# Fitting a nanobody to the acids, arginines and methionines of a DUF6894 protein

Charged side chains are comfortable in water, so a binder that buries them must offer good partners in return. That is the problem at this site on a DUF6894 domain-containing protein from Rhizobiaceae, where an acidic loop, several arginines and a helix bearing both acids and methionines lie close together. All structures and binding outcomes here are computed, and none comes from an experiment.

Target sequence: MPRFFFHILTRTNIIRDEEGTDLTDLGAARSEAIKDARGMMSMAIREGRDLSHRHIEICDAVGTLLLKVAFSEAYEPGD

Starting nanobody: QVQLVESGGGSVQAGGSLRLSCAASGSNFSILKLGWYRQAPGKQRELVAAISTSFYTNYADFVKGRFTISRDNAKNTVYLQMNSLKPEDTAVYYCKAIDYLLIDDDEDYDYWGQGTQVTVSS

Modelled complex:
């Protein structure tokens, strides 16, 4: 099972994922990144903070960037 | 600030079992990524197991089915069940947490417990 690394890019920093997560494929990794972003943004709103400018970089074990997910992608346009 | 307190370490004979616990406070536990690391004397600290916010797990190769990481979000606690212990598992075991919500952009974002000793005798 491939291991994916979910690094979070803020305005001034990179929060590195040193452990990784074993997931079936990149689609599962994207879904996980979306769930993580939703969780973080939900809690941040309660504290009056806006994290929507953050991104998650999904990398493989050798550090190759596979996908970049904006936190703003975590909510769906509907209204 | 996240505070982490490990417990459950001790001495056992080879083939025995131990369950480590790590209680977390100072943040919302459900958004923490959690892990266990170990460090034997004269060796570098190494990843043992990690568990995501969505309960996905990964293990170091040396674990190979002997250890199980789990989390109980209602109790703000992460566990490491260690079975079939070997003398080579003797180390200080550390709990690690990453708190993405409390991190300022220019400060460290990972937190460590003080460690708990595990000693496995032949």
């Amino acid at each position: 099972m491939p291991r994916f690394f979910f690094h979070i890019l803020t305005r001034t920093n990179i929060i590195r994922d040193e452990e990784g997560t074993d997931l079936t494929d990149l689609g599962a990794a994207r879904s996980e990144a979306i769930k993580d972003a939703r969780g973080m943004m939900s809690m941040a709103i309660r504290e009056g903070r806006d994290l929507s400018h953050r991104h998650i970089e999904i990398c493989d074990a050798v550090g190759t960037l596979l996908l970049k997910v904006a936190f703003s992608e975590a909510y769906e346009p509907g209204d | 600030q996240v505070q982490l307190v490990e417990s459950g370490g001790g001495s056992v004979q080879a083939g025995g079992s131990l369950r480590l616990s790590c209680a977390a406070s100072g943040s919302n536990f459900s958004i923490l990524k959690l892990g266990w690391y170990r460090q034997a004397p004269g060796k570098q600290r190494e990843l043992v197991a990690a568990i995501s916010t969505s309960f996905y797990t990964n293990y170091a190769d040396f674990v190979k089915g002997r250890f199980t990481i789990s989390r109980d979000n209602a109790k703000n606690t992460v566990y490491l069940q260690m079975n079939s212990l070997k003398p080579e598992d003797t180390a200080v075991y550390y709990c690690k947490a990453i708190d993405y919500l409390l991190i300022d952009d220019d400060e460290d974002y990972d937190y460590w417990g003080q460690g708990t000793q595990v000693t496995v005798s032949s």

Numbering runs sequentially along each chain, without an antibody numbering scheme. Mutations are always in the binder, and each variant is built on and compared with the template, the best design so far.

## CDR2 and the middle of CDR3

Is N58S tolerated without loss of affinity?

Prediction: Yes, affinity is about unchanged. In CDR2, N58 rests against the target's R3 and D22 and hydrogen-bonds to the E19 backbone. The smaller serine gives up the D22 packing but keeps the rest and adds a bond to the G20 backbone, apparently an even trade.

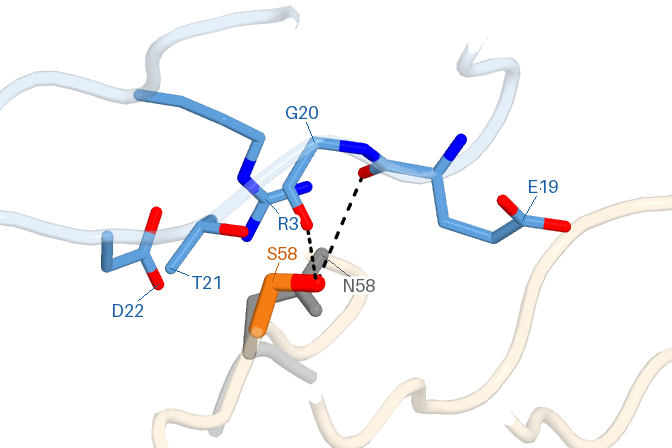
N58S near target R3 and E19 to D22, with the old side chain gray, the new one orange and target residues blue. These views use one predicted model apiece and draw its polar contacts as dashes; the description keeps to bonds found in a majority of the models.

Would one expect I103P to bind less well than the template?

Prediction: No, much better binding is expected. Either side chain at this CDR3 position only grazes the target's R49 and R54, but the neighbours shift: D104 gains contact with target T10, and L101 trades target A44 for M40. Proline restricts the backbone and may hold the loop in a favorable shape. I103P joins the template.

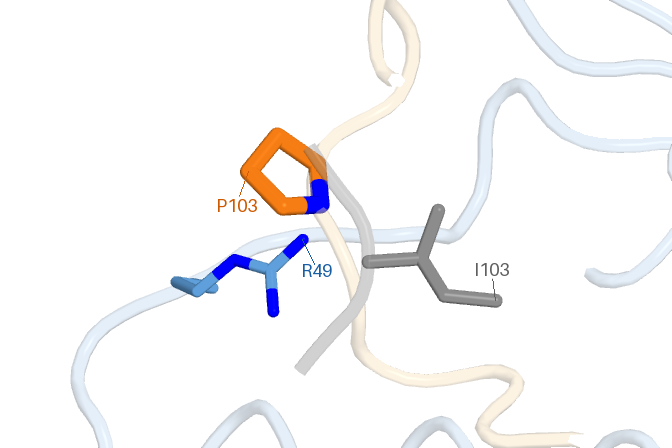
I103P near target R49, with the old binder overlaid on the new pose.

Is N58R something I'd regret ordering, binding-wise?

Prediction: Not really; binding stays about level. Arginine keeps the bond to the target's E19 backbone and packs against R3 and G20, though it brings a positive charge close to R3. This position seems permissive.

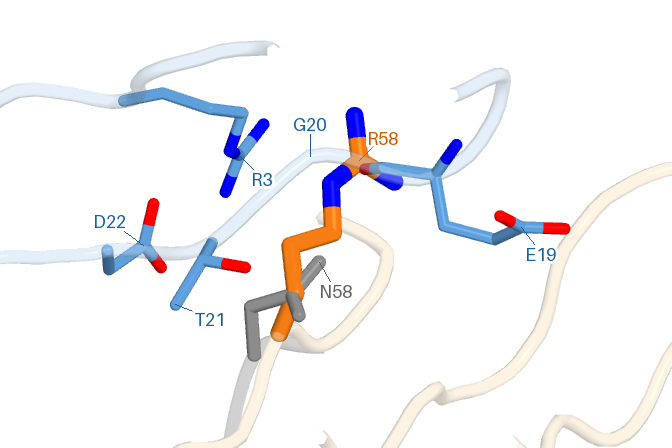
N58R beside target R3 and E19 to D22.

## Along CDR3

Should D104L+Y109M be considered a gain-of-binding variant?

Prediction: No, it loses a great deal of binding. D104 hydrogen-bonds to the target's T10 to N13 loop and H53, and forms a salt bridge with R54. Leucine holds none of these contacts, while M109 lies against target I15 as the tyrosine does. The lost polar network is a suspect, but the two mutations cannot be separated here.

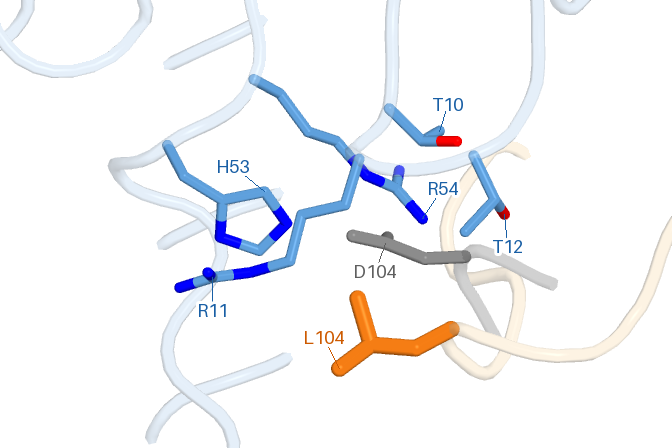
D104L with target T10, R11, T12, H53 and R54.

True or false: with Y100L, the binder no longer binds as well as the template.

Prediction: False; it binds about as well. Y100 sits on a hydrophobic patch formed by the target's I8, I15 and M40. Leucine loses I15 but retains the others and the backbone bond to target R54, suggesting that an aromatic ring is optional.

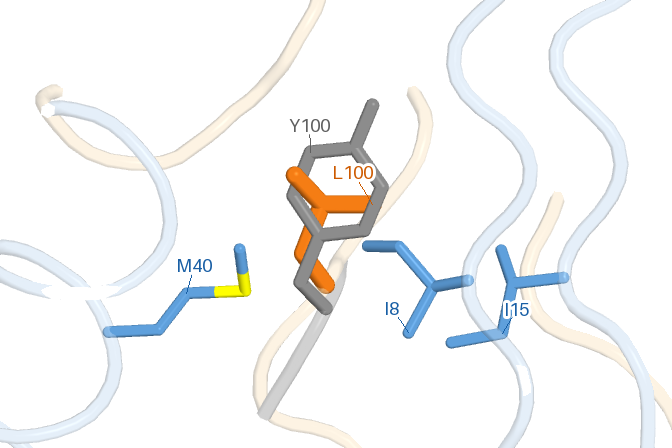
Y100L against target I8, I15 and M40.

I need a binder at least as good as the template. Does I98R clear that bar?

Prediction: Yes, and it surpasses it. I98 hardly reaches the target's I15 and E19. Arginine lays its long chain on I15, hydrogen-bonds to the R16 backbone and forms salt bridges with D17 and E19. Matching the acidic loop's charge likely explains the gain, and I98R is carried forward.

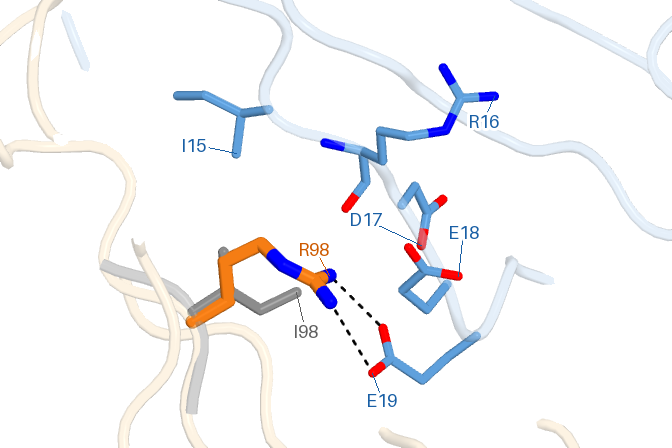
I98R beside target residues I15 to E19.

Is D105G tolerated without loss of affinity?

Prediction: Yes, with little change. D105 only brushes the target's T12 and N13. Glycine bonds to both through its backbone, while the binder's D104 loses its own backbone bonds to that loop, so the contacts seem simply to move along the chain.

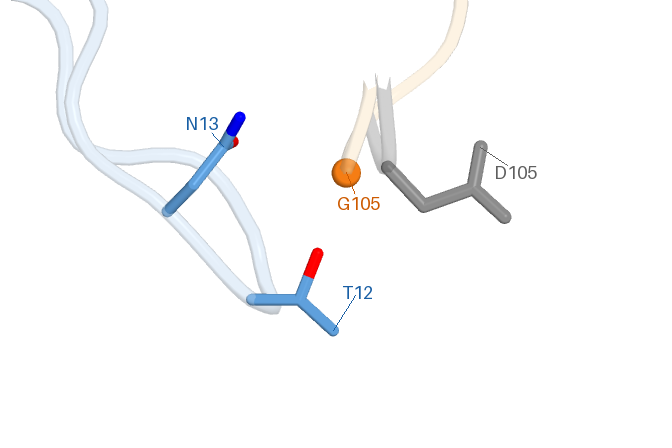
D105G next to target T12 and N13.

## The target's helix and charged loops

Would one anticipate weaker binding from I31K+S54G?

Prediction: Yes, much weaker. In CDR1, lysine reaches the target's M43, where isoleucine only skims G39. In CDR2, glycine removes the serine's hydrogen bond to target E32, and the binder's T53 loses its bond to D36. Leaving these helix acids with fewer partners may be costly, as may placing a charge against methionine.

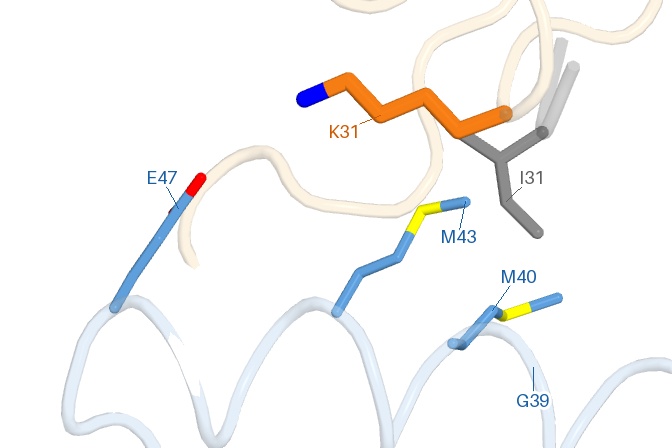
I31K near target G39, M40, M43 and E47.

Would I regret ordering A50N+K96N?

Prediction: Probably; binding gets far worse. The target's E19 is normally held by the binder's A50, which packs against it, and K96, which supplies a salt bridge. N50 scarcely meets it, N96 makes no lasting contact, and framework Y37 stops packing on it too. Dismantling this pocket plausibly explains the loss, though neither mutation is tested alone.

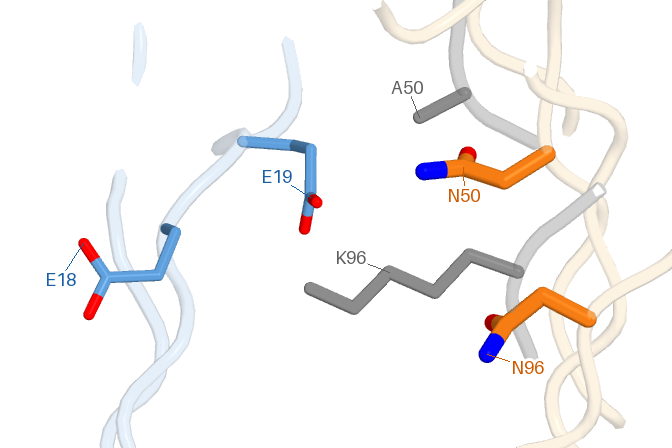
A50N+K96N around target E18 and E19.

Does K96R+D104Q count as a gain-of-binding variant?

Prediction: No, binding drops sharply. R96 keeps the salt bridge to the target's E19 and adds E18, but the binder's R98 lets go of I15 and D17. Q104 abandons the aspartate's network and leans on target R49. Either mutation could be unsettling CDR3, and the extra salt bridge does not appear to compensate.

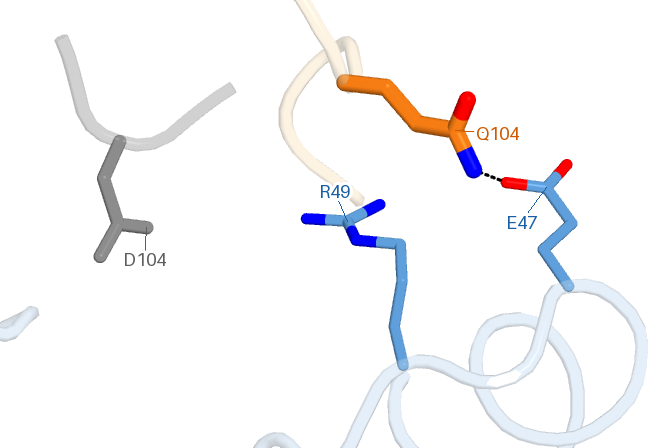
D104Q near target E47 and R49, with the old binder overlaid on the new pose.

## The edge of CDR2 and the flanks of CDR3

True or false: Y59Q leaves the binder weaker than the template.

Prediction: False; the two are comparable. Y59 in CDR2 hydrogen-bonds to the target's R3 through its backbone, which glutamine does too.

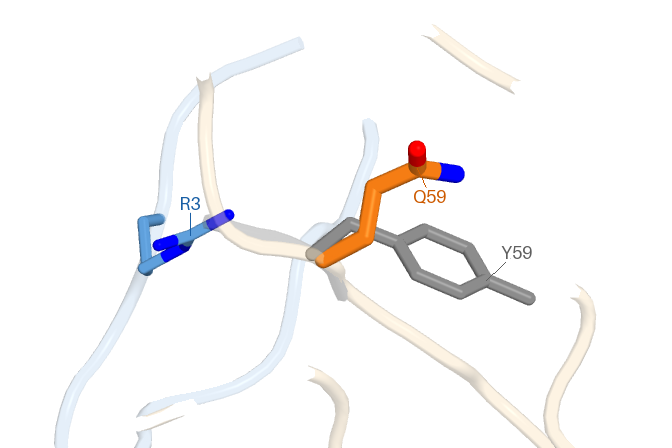
Y59Q beside target R3.

If I need binding at least as good as the template's, will Y59P do?

Prediction: Yes, it roughly matches it. Proline loses the backbone bond and only grazes the target's R3, so even that bond seems to contribute little.

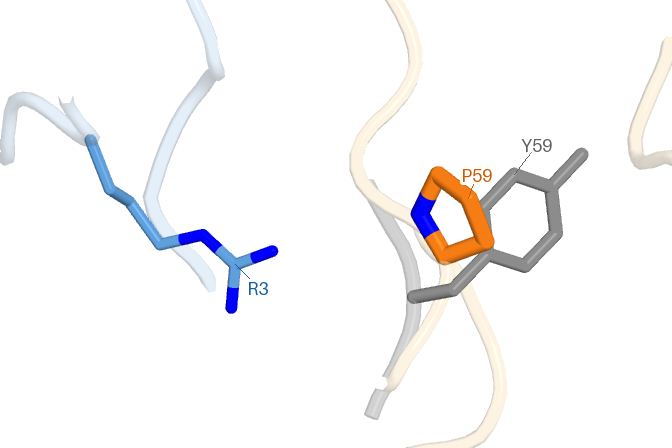
Y59P beside target R3.

Is L102F+Y109F tolerated without loss of affinity?

Prediction: No, much affinity is lost. F102 keeps leucine's backbone bond to the target's R54, adds one to R49 and packs on I15 and R54. F109 stays on I15 without tyrosine's hydroxyl. However, the binder's R98 loses its salt bridges to D17 and E19, and Y100 leaves I15. Crowding around I15 is one possible cause, but the pair is only tested together.

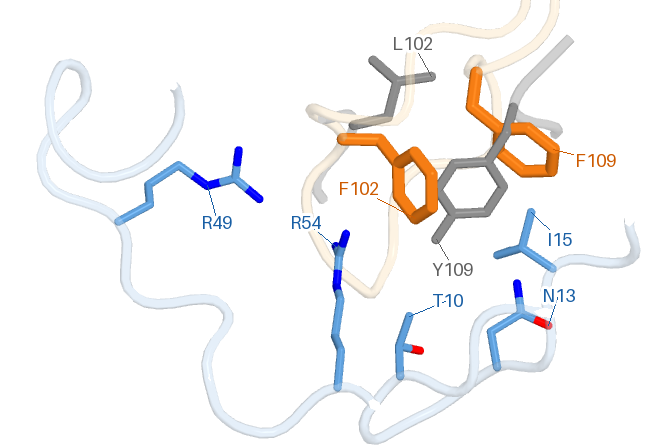
L102F+Y109F among target T10, N13, I15, R49 and R54.

## Across the three CDRs

Would one expect I31L+S54N to bind less well than the template?

Prediction: No, better binding is expected. Leucine turns a glancing contact with the target's G39 into packing on G39 and M43. Asparagine keeps serine's hydrogen bond to E32, adds one to D36 and rests against K35. Each seems suited to its stretch of helix, one nonpolar and one polar, though their shares of the gain are unknown. Both enter the template.

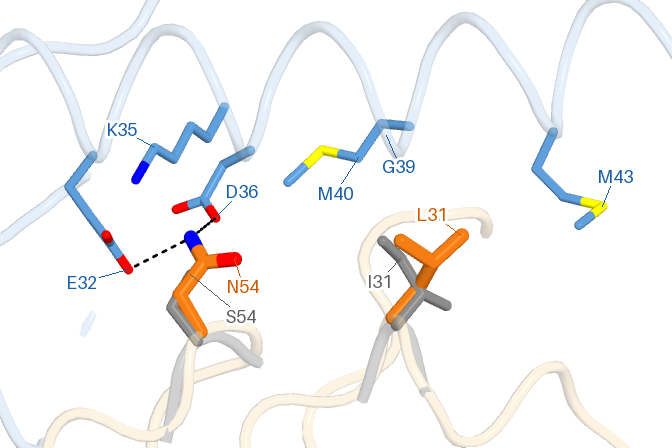
I31L+S54N along target E32, K35, D36, G39, M40 and M43.

Is Y56L+P103Q an order I'd regret?

Prediction: Not really; binding is about the same. In CDR2, L56 keeps tyrosine's packing on the target's T21 and E32 but loses L23. Q103, like proline, stays at the fringe of R49 and R54. So proline may not be uniquely suitable, and stiffness alone may not explain its earlier advantage over isoleucine.

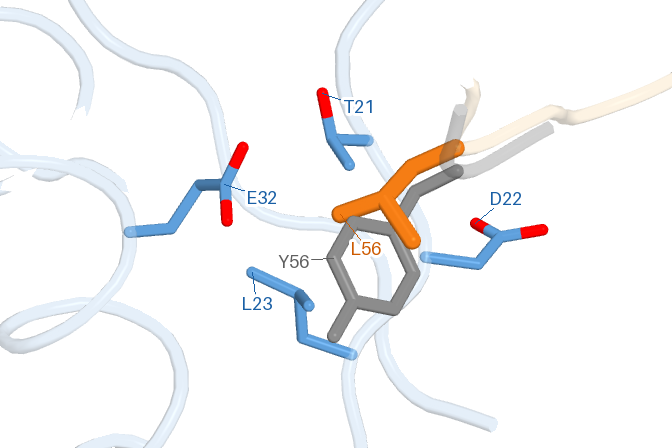
Y56L against target T21, D22, L23 and E32.

Should N58R+D104M be considered a gain-of-binding variant?

Prediction: No, it is roughly neutral. R58 again sits by the target's R3 and G20. M104 has no stable contact, giving up the aspartate's whole network, including salt bridges to target R11 and R54. The contacts do not explain why this costs so little, and it cautions against blaming position 104 alone for the earlier losses.

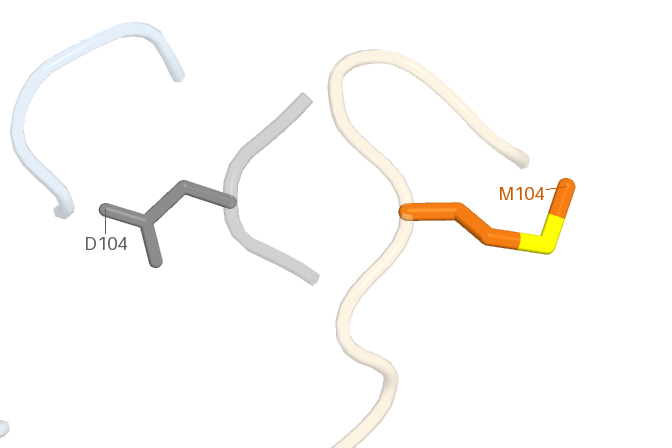
D104M, with the old binder overlaid on the new pose and no target residue close enough to draw.

## What this target wants

The best design carries I31L+S54N+I98R+I103P. It is predicted to bind far better than the start, with a confidently modelled interface.

Final nanobody: QVQLVESGGGSVQAGGSLRLSCAASGSNFSLLKLGWYRQAPGKQRELVAAISTNFYTNYADFVKGRFTISRDNAKNTVYLQMNSLKPEDTAVYYCKARDYLLPDDDEDYDYWGQGTQVTVSS

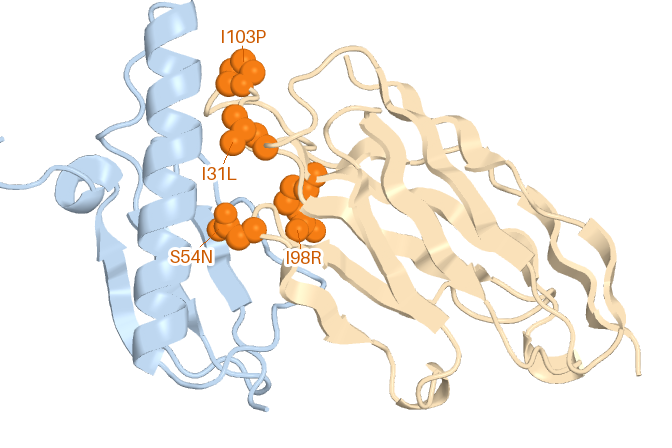
The final complex, with the target pale blue, the binder pale orange and side chains that differ from the start as orange spheres.

The predictions favor positive charge facing the target's D17 and E19, supplied by the binder's K33, K96 and R98, with Y37, L47 and A50 enclosing E19. On the helix, they favor hydrogen-bond donors at binder positions 52 to 54 for E32 and D36, and leucines at 31 and 101 for the patch around M43. Position 100 suits a hydrophobe, either tyrosine or leucine, and 103 does much better with proline than isoleucine. Binder positions 58, 59 and 105 look forgiving, and D104 appears replaceable in at least one setting despite its rich contacts.

The combinations to avoid are those predicted to bind far worse: lysine at 31 with glycine at 54, and the pairs that replace K96 or Y109. Those mutations are never tested singly, so keeping K96 and Y109 is a precaution. Above all, the predictions discourage new contacts that come at the expense of the binder's hold on the acidic loop.